An antibody Fv against a PucR helix-turn-helix domain

The target was a PucR C-terminal helix-turn-helix domain-containing protein from Actinomycetes, possibly represented here by just one domain. The site was a largely helical surface rich in arginines.

Target sequence: MSGIARSLARGPELLATLERYYAHDMHRRNTAAALNIHPRTLDYRLQRVRQLTDVDPGSARGVRILSAVVARASSGAWTT

Starting antibody: VH: EVKLEESGGGLVQPGGSMKLSCAASGFTSGEYLIDWVRQSPEKGLEWVAEIFFYDDYDAIHYAESVKGRFTVSRDDSKSSVYLQMNSLRAEDTGIYYCSGNDIAYWGQGTLVTVSA VL: QVVLTQSPGIMSASPGEKVTITCSASSSAKYLYWFQQKPGTSPKLWIYSASDLASGVPARFRGSGSGTSYSLTISRMEAEDAATYYCQQASIGTQTFGGGTKLEIK

A model of the two together, with the target as the first chain:
């Protein structure tokens, strides 16, 4: 958990991307619009999340793990 | 905002090599997505290659028609992306564009002519 | 590899006529775009995500469709709409363009 959080915090937009992705029920078009990016850029960012964490953000397991990580990041629960 | 300028096109013989440049400005530092797209009267618009750059990570993909012959590279100090084209064929003739920020911005294009 | 087939290849329309250009995909397209290109200029993004107009595109344009069948419609043709229109699908590492539709004003 802390390793995943630390990996995602190094990316400038990965946590924000995941937060928007889950807030929009994993709808790629709506997520990309909310982030003001193209859907292909969103797909690349999500691929990077999978590379850094070994967790597929679109899978059921990914939702459980990564939404918890995003929630803790939003509350300021980790540092560094 | 985002600006793209291609250069390096010209006349080349079949089997020859050529390197195109895409000078790119206005991108967010640490992340960009740039495509090479070519256009000819016979084939219309044809995607050639893409480079996604994020932090220390590059993802590069090529169209099947150019794999093994073309190579994309970048030089951040010159804000440039390059297309190295080797083993050129007549069917590679066309106007080469670089496009950026998810194909929303296009340069003016540079003409490549492969002819004996 | 997704193949995009545009129809018609070339057409003419009088001012005020409704124009419909189609784009068929060989398999379900992921992100379907439309581009407008006038002679001597670079292509311009016209419609993104099948139905969303790019900034500055006149409201007479409409994009529609999903899956394998897409269209671009001009409700009332104007002279400035004469151009070549391309559909395009994009995903990581696999992108294709349609063959284009040249739209002329009568």

Residues are numbered sequentially along each chain, not by an antibody numbering scheme. Every structure and change in binding described here came from computation, and none was measured.

At the centre of the site, target Arg40 formed salt bridges with heavy Asp35 and Glu50, while target Tyr44 lay against heavy Leu33, Phe52 and His61 and light Ile92. Around them were target His38, Asp43, Arg45 and Arg48, with Arg28 and Arg29 near the light chain.

The first step was light A50T, at a CDR-L2 alanine with no steady target contact. The variant scored far below the starting design and could not be placed reliably on the target. The contacts did not explain this, although a branched side chain may have crowded the loop.

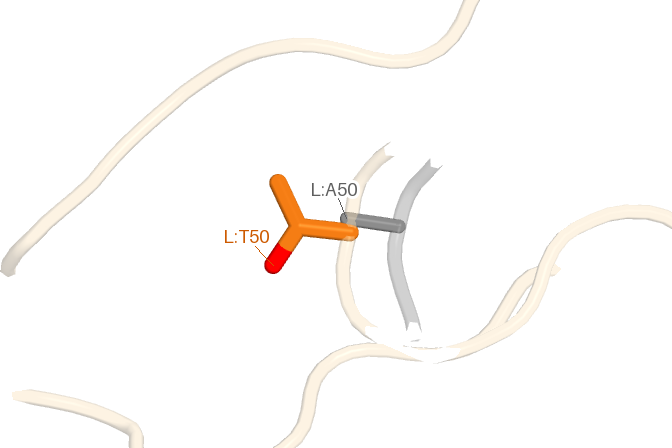
Light A50T, with no target residue near enough to draw; close-ups show the old side chain in gray, the new one in orange and target residues in blue. Here and below, any dashes link polar atoms that lie close in one sampled model; the text follows the consensus of the predictions, so the two can differ.

Step two combined heavy D35G and Y57M. Asp35 had paired with target Arg40, while Tyr57 had hydrogen-bonded to target Gln47 and Gln51 and packed against Arg48 and Gln51. The pair was predicted to be strongly deleterious, leaving no dependable binding pose. Glycine removes a charge and methionine lacks the ring and hydroxyl, so either could have been responsible.

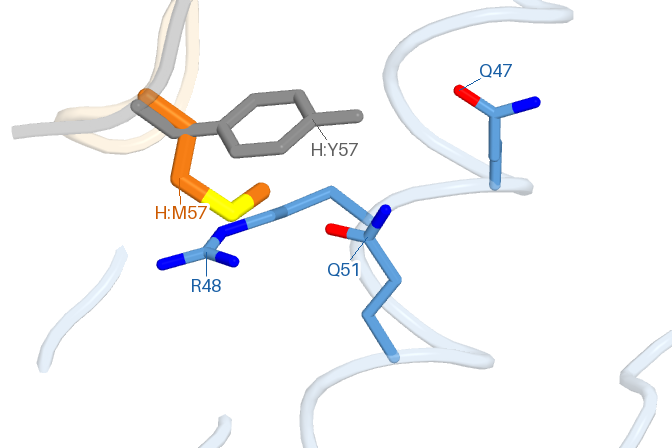
Heavy Y57M, laid onto the earlier design's pose, with target Gln47, Arg48 and Gln51.

Step three replaced the same tyrosine through heavy Y57D and added light D52E, lengthening an aspartate that had formed a salt bridge with target Arg29. This design underperformed badly in silico, and its position was uncertain. An aspartate near target Arg48 might seem attractive, but it probably could not replace the tyrosine's reach and flat surface. The light-chain mutation may also have contributed.

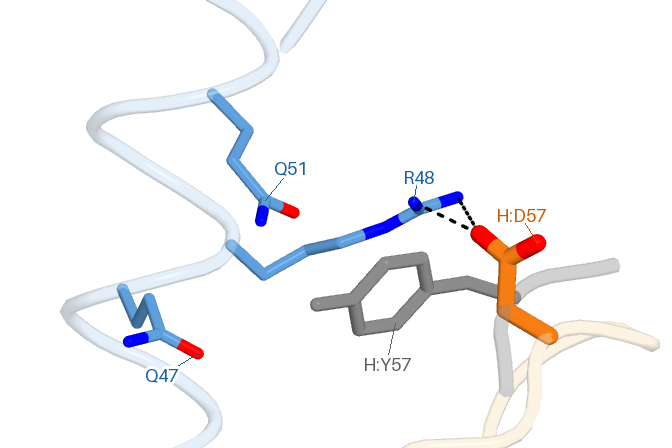
Heavy Y57D with target Gln47, Arg48 and Gln51.

Light I92T, in step four, altered a CDR-L3 isoleucine that rested against target Asp43 and Tyr44. It was predicted to bind much more weakly, with no trustworthy pose. Threonine is branched like isoleucine but smaller and polar, so it likely covered the target tyrosine less well.

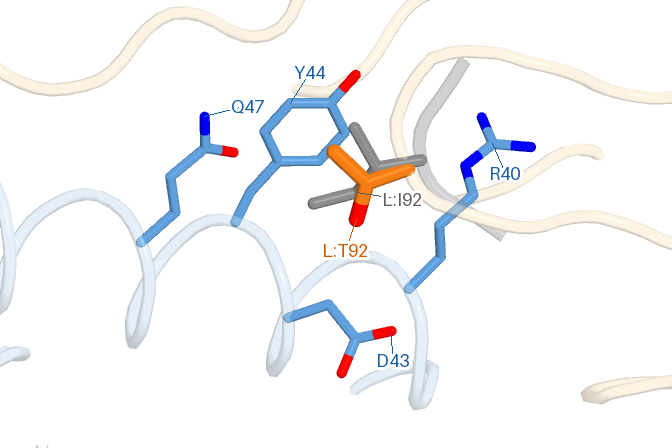
Light I92T with target Arg40, Asp43, Tyr44 and Gln47.

Step five paired heavy F52N with light S49G. Phe52 had lain against target Tyr44, and Ser49 against target Arg29. The result scored far below the starting design and had no settled placement. Losing the aromatic contact was a plausible cause, but glycine could also have loosened CDR-L2.

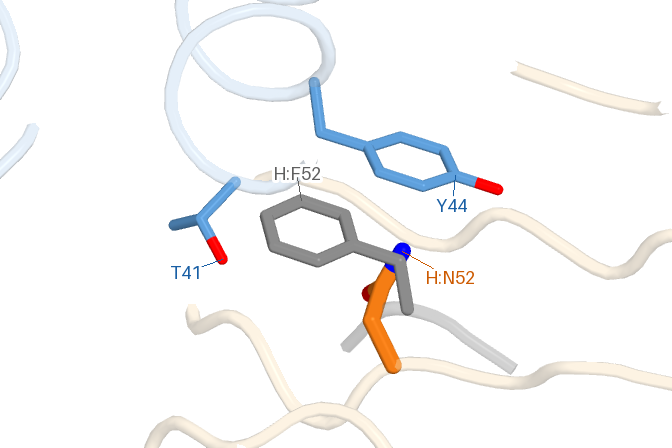
Heavy F52N, laid onto the earlier design's pose, with target Thr41 and Tyr44.

In step six, heavy D102L changed a CDR-H3 aspartate that touched target His38. The mutation was predicted to be highly deleterious, and no reliable complex emerged. Leucine is similar in shape but uncharged, which suggested that the carboxylate mattered beside target His38 and the nearby Arg40.

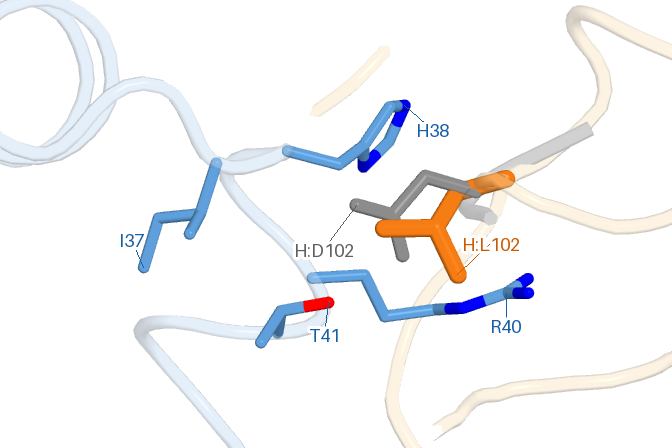
Heavy D102L with target Ile37, His38, Arg40 and Thr41.

Step seven, light I92W, returned to the isoleucine beside target Asp43 and Tyr44. It underperformed in silico, and its pose was doubtful. With both a smaller and a larger residue falling short, the position seemed to need a particular fit that extra hydrophobic bulk could not supply.

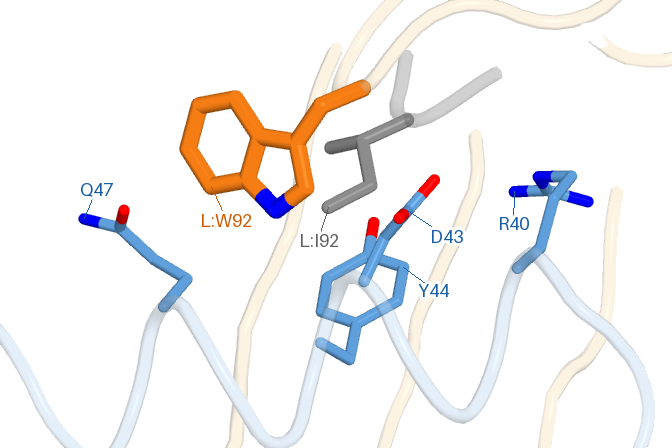
Light I92W with target Arg40, Asp43, Tyr44 and Gln47.

Step eight exchanged two aromatic residues for aliphatic ones through heavy F52L and light Y33I. The rings had contacted target Tyr44 and His38, respectively. Predicted binding was far weaker, and the docking was unreliable. Flat rings may have suited these ring-bearing partners better than branched chains did, though the two losses could not be separated.

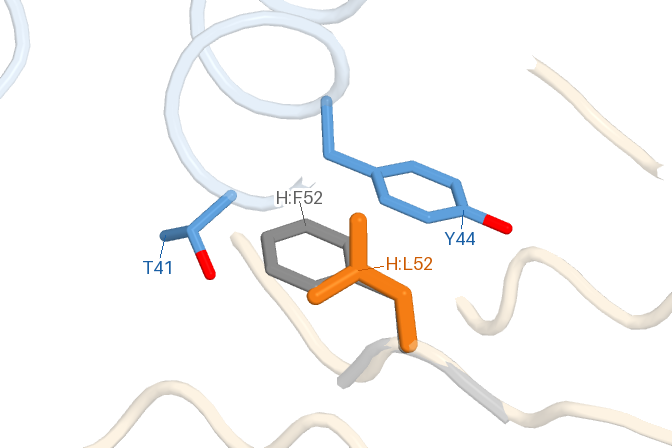
Heavy F52L, laid onto the earlier design's pose, with target Thr41 and Tyr44.

Step nine made heavy Y57I alone, replacing the tyrosine that met target Gln47, Arg48 and Gln51. It scored below the starting design, again without a clear pose. Isoleucine offers neither a ring to lie along an arginine nor a hydroxyl for a glutamine. Methionine and aspartate had also lacked that combination, which was probably what the position needed.

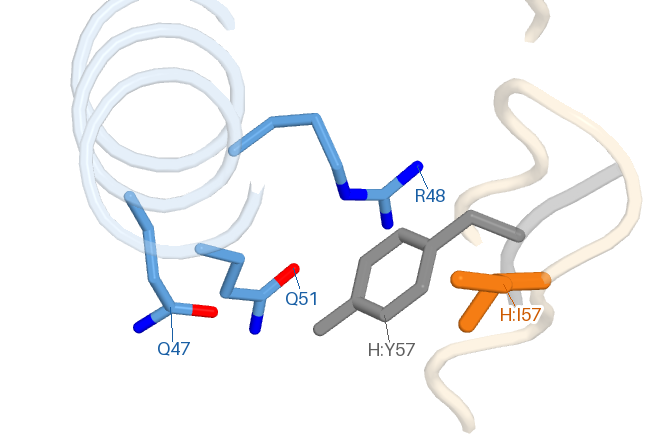
Heavy Y57I with target Gln47, Arg48 and Gln51.

Step ten was heavy S29N, at a CDR-H1 serine that made no lasting contact with the target. The variant was predicted to bind more tightly and became the best design so far, so Asn29 was carried forward. The asparagine made no steady contact either. Elsewhere, heavy Tyr54 gained a hydrogen bond to target Arg48 and lost its contact with target Leu14, while heavy Tyr57 lost its hydrogen bond to target Gln47. A small adjustment of the loops was possible, but these exchanges did not clearly explain the gain.

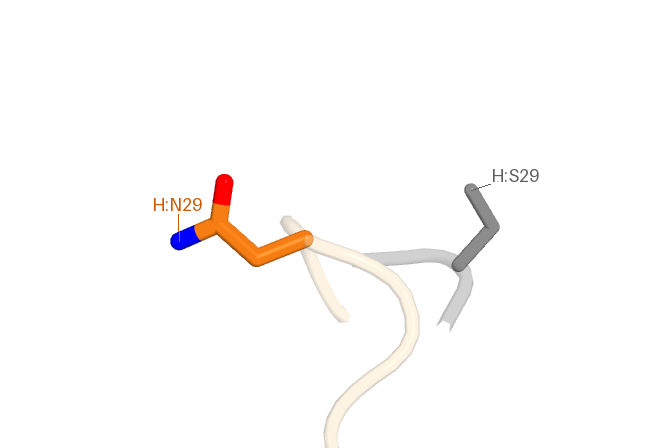
Heavy S29N, with the old binder laid onto the new pose and no target residue near enough to draw.

Step eleven tried light A50T on this new background, where the alanine still stood clear of the target. It scored below the best design so far. This time a pose was obtained, and the threonine had no steady target contact. Its cost on both backgrounds was therefore probably indirect, perhaps arising from the shape of CDR-L2.

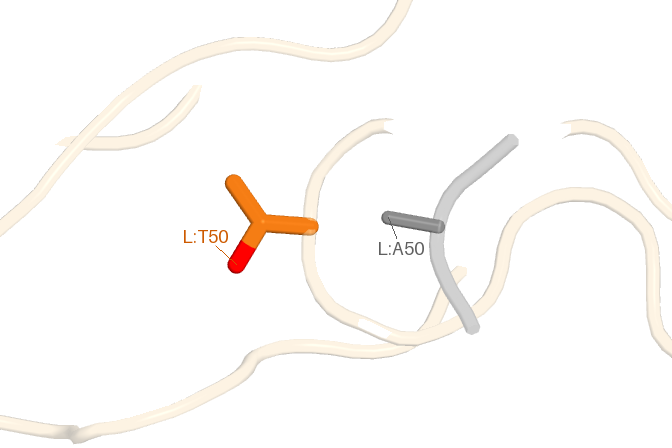
Light A50T, with no target residue within drawing distance.

In step twelve, light I92P replaced an isoleucine that now touched target Gln47 as well as Asp43 and Tyr44. The mutation was predicted to be severely deleterious, and the antibody could not be positioned with confidence. Proline shortens the side chain's reach and constrains the backbone. Like threonine and tryptophan, it presumably failed to reproduce the isoleucine's fit.

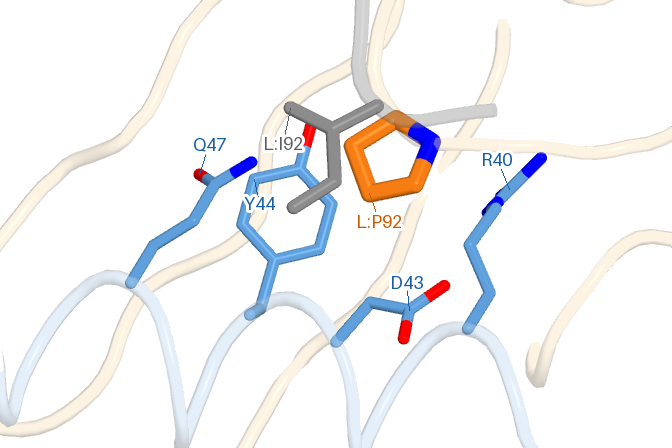
Light I92P with target Arg40, Asp43, Tyr44 and Gln47.

Step thirteen, heavy N101Y, enlarged a CDR-H3 asparagine that only grazed target His38. The variant underperformed the best design so far in silico. The tyrosine merely brushed target Asn36, so it apparently added bulk without finding a useful surface to cover.

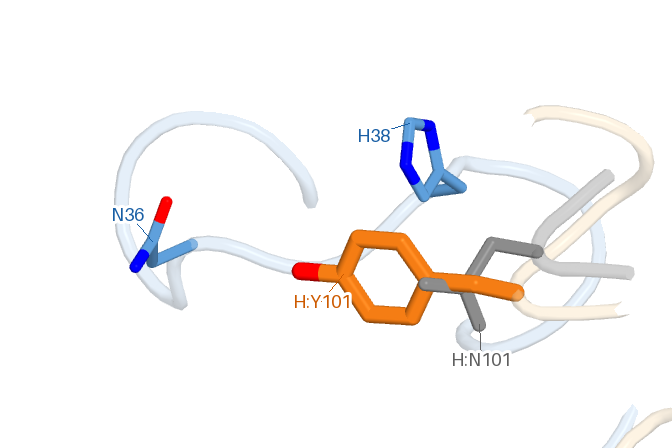
Heavy N101Y with target Asn36 and His38.

Step fourteen combined heavy F52Y and light K30R. Phe52 had packed against target Tyr44, while Lys30 had lain against target Arg28, bringing two positive charges together. The pair scored far above the best design so far, and both mutations were carried forward. Tyr52 kept the contact with Tyr44, preserving the ring that asparagine and leucine had lacked. Arg30 remained near Arg28 but formed a salt bridge with target Asp43, and heavy Tyr54 lost its hydrogen bond to target Arg48. The new salt bridge was an appealing explanation, since arginine reaches slightly farther than lysine, but neither mutation was tested alone.

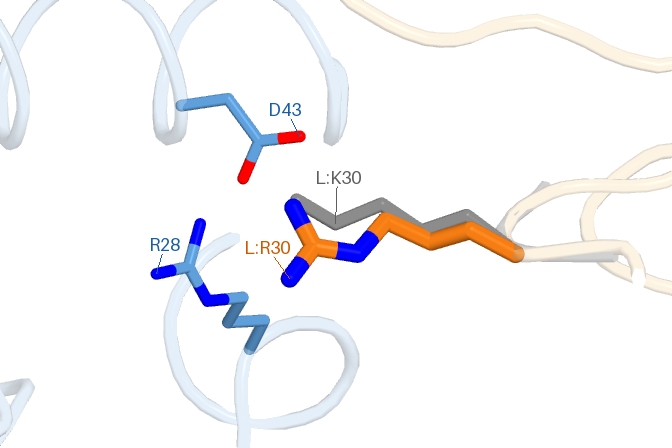
Light K30R with target Arg28 and Asp43.

Step fifteen joined heavy Y54D to the reversion light R30K. Tyr54 had covered target Gly11 and Pro12, and Arg30 had paired with target Asp43. This design was predicted to bind far more weakly than the best design so far. Asp54 formed a salt bridge with target Arg48 but gave up the loop packing, while Lys30 lost Asp43 and stayed near Arg28. The new charge pair evidently did not offset the losses, whose separate costs remained unknown.

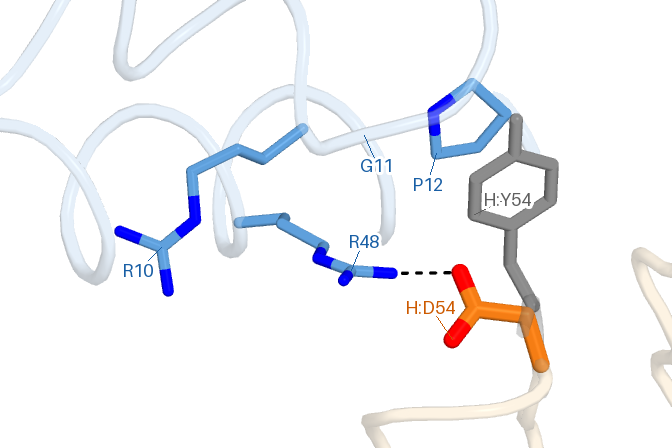
Heavy Y54D with target Arg10, Gly11, Pro12 and Arg48.

The best design overall came from step fourteen and carried heavy S29N, heavy F52Y and light K30R. It scored far above the starting design, and its interface was predicted with confidence.

Final antibody: VH: EVKLEESGGGLVQPGGSMKLSCAASGFTNGEYLIDWVRQSPEKGLEWVAEIYFYDDYDAIHYAESVKGRFTVSRDDSKSSVYLQMNSLRAEDTGIYYCSGNDIAYWGQGTLVTVSA VL: QVVLTQSPGIMSASPGEKVTITCSASSSARYLYWFQQKPGTSPKLWIYSASDLASGVPARFRGSGSGTSYSLTISRMEAEDAATYYCQQASIGTQTFGGGTKLEIK

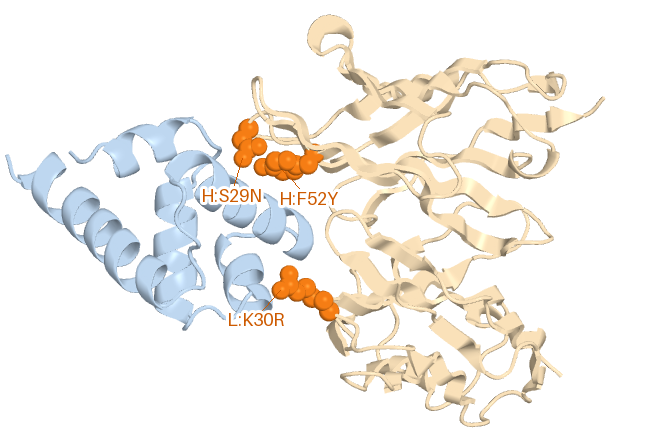
The final complex, with the target in pale blue, the binder in pale orange and side chains that differ from the start as orange spheres.

The predictions favored a binder that surrounded target Arg40 with acidic and polar groups. In the final model, heavy Asp35, Glu50 and Asp102 formed salt bridges with it, and light Gln95 added a hydrogen bond. Heavy Glu31 paired with target Arg45. Target Tyr44 was best served by close packing from heavy Leu33, an aromatic ring at heavy 52 and isoleucine at light 92, with hydrogen bonds from heavy Glu50 and His61.

Farther out, the favored design kept heavy Tyr54 against target Gly11 and Pro12, and heavy Tyr57 against target Arg48 and Gln51. It met target Asp43 with light Tyr31 and Arg30. The predictions argued against trading the interface rings for aliphatic or small polar side chains, even acids near an arginine, although much of that evidence came from paired mutations. They also disfavored removing the charge at heavy 102, reshaping light 92, and enlarging light Ala50 to threonine or heavy Asn101 to tyrosine.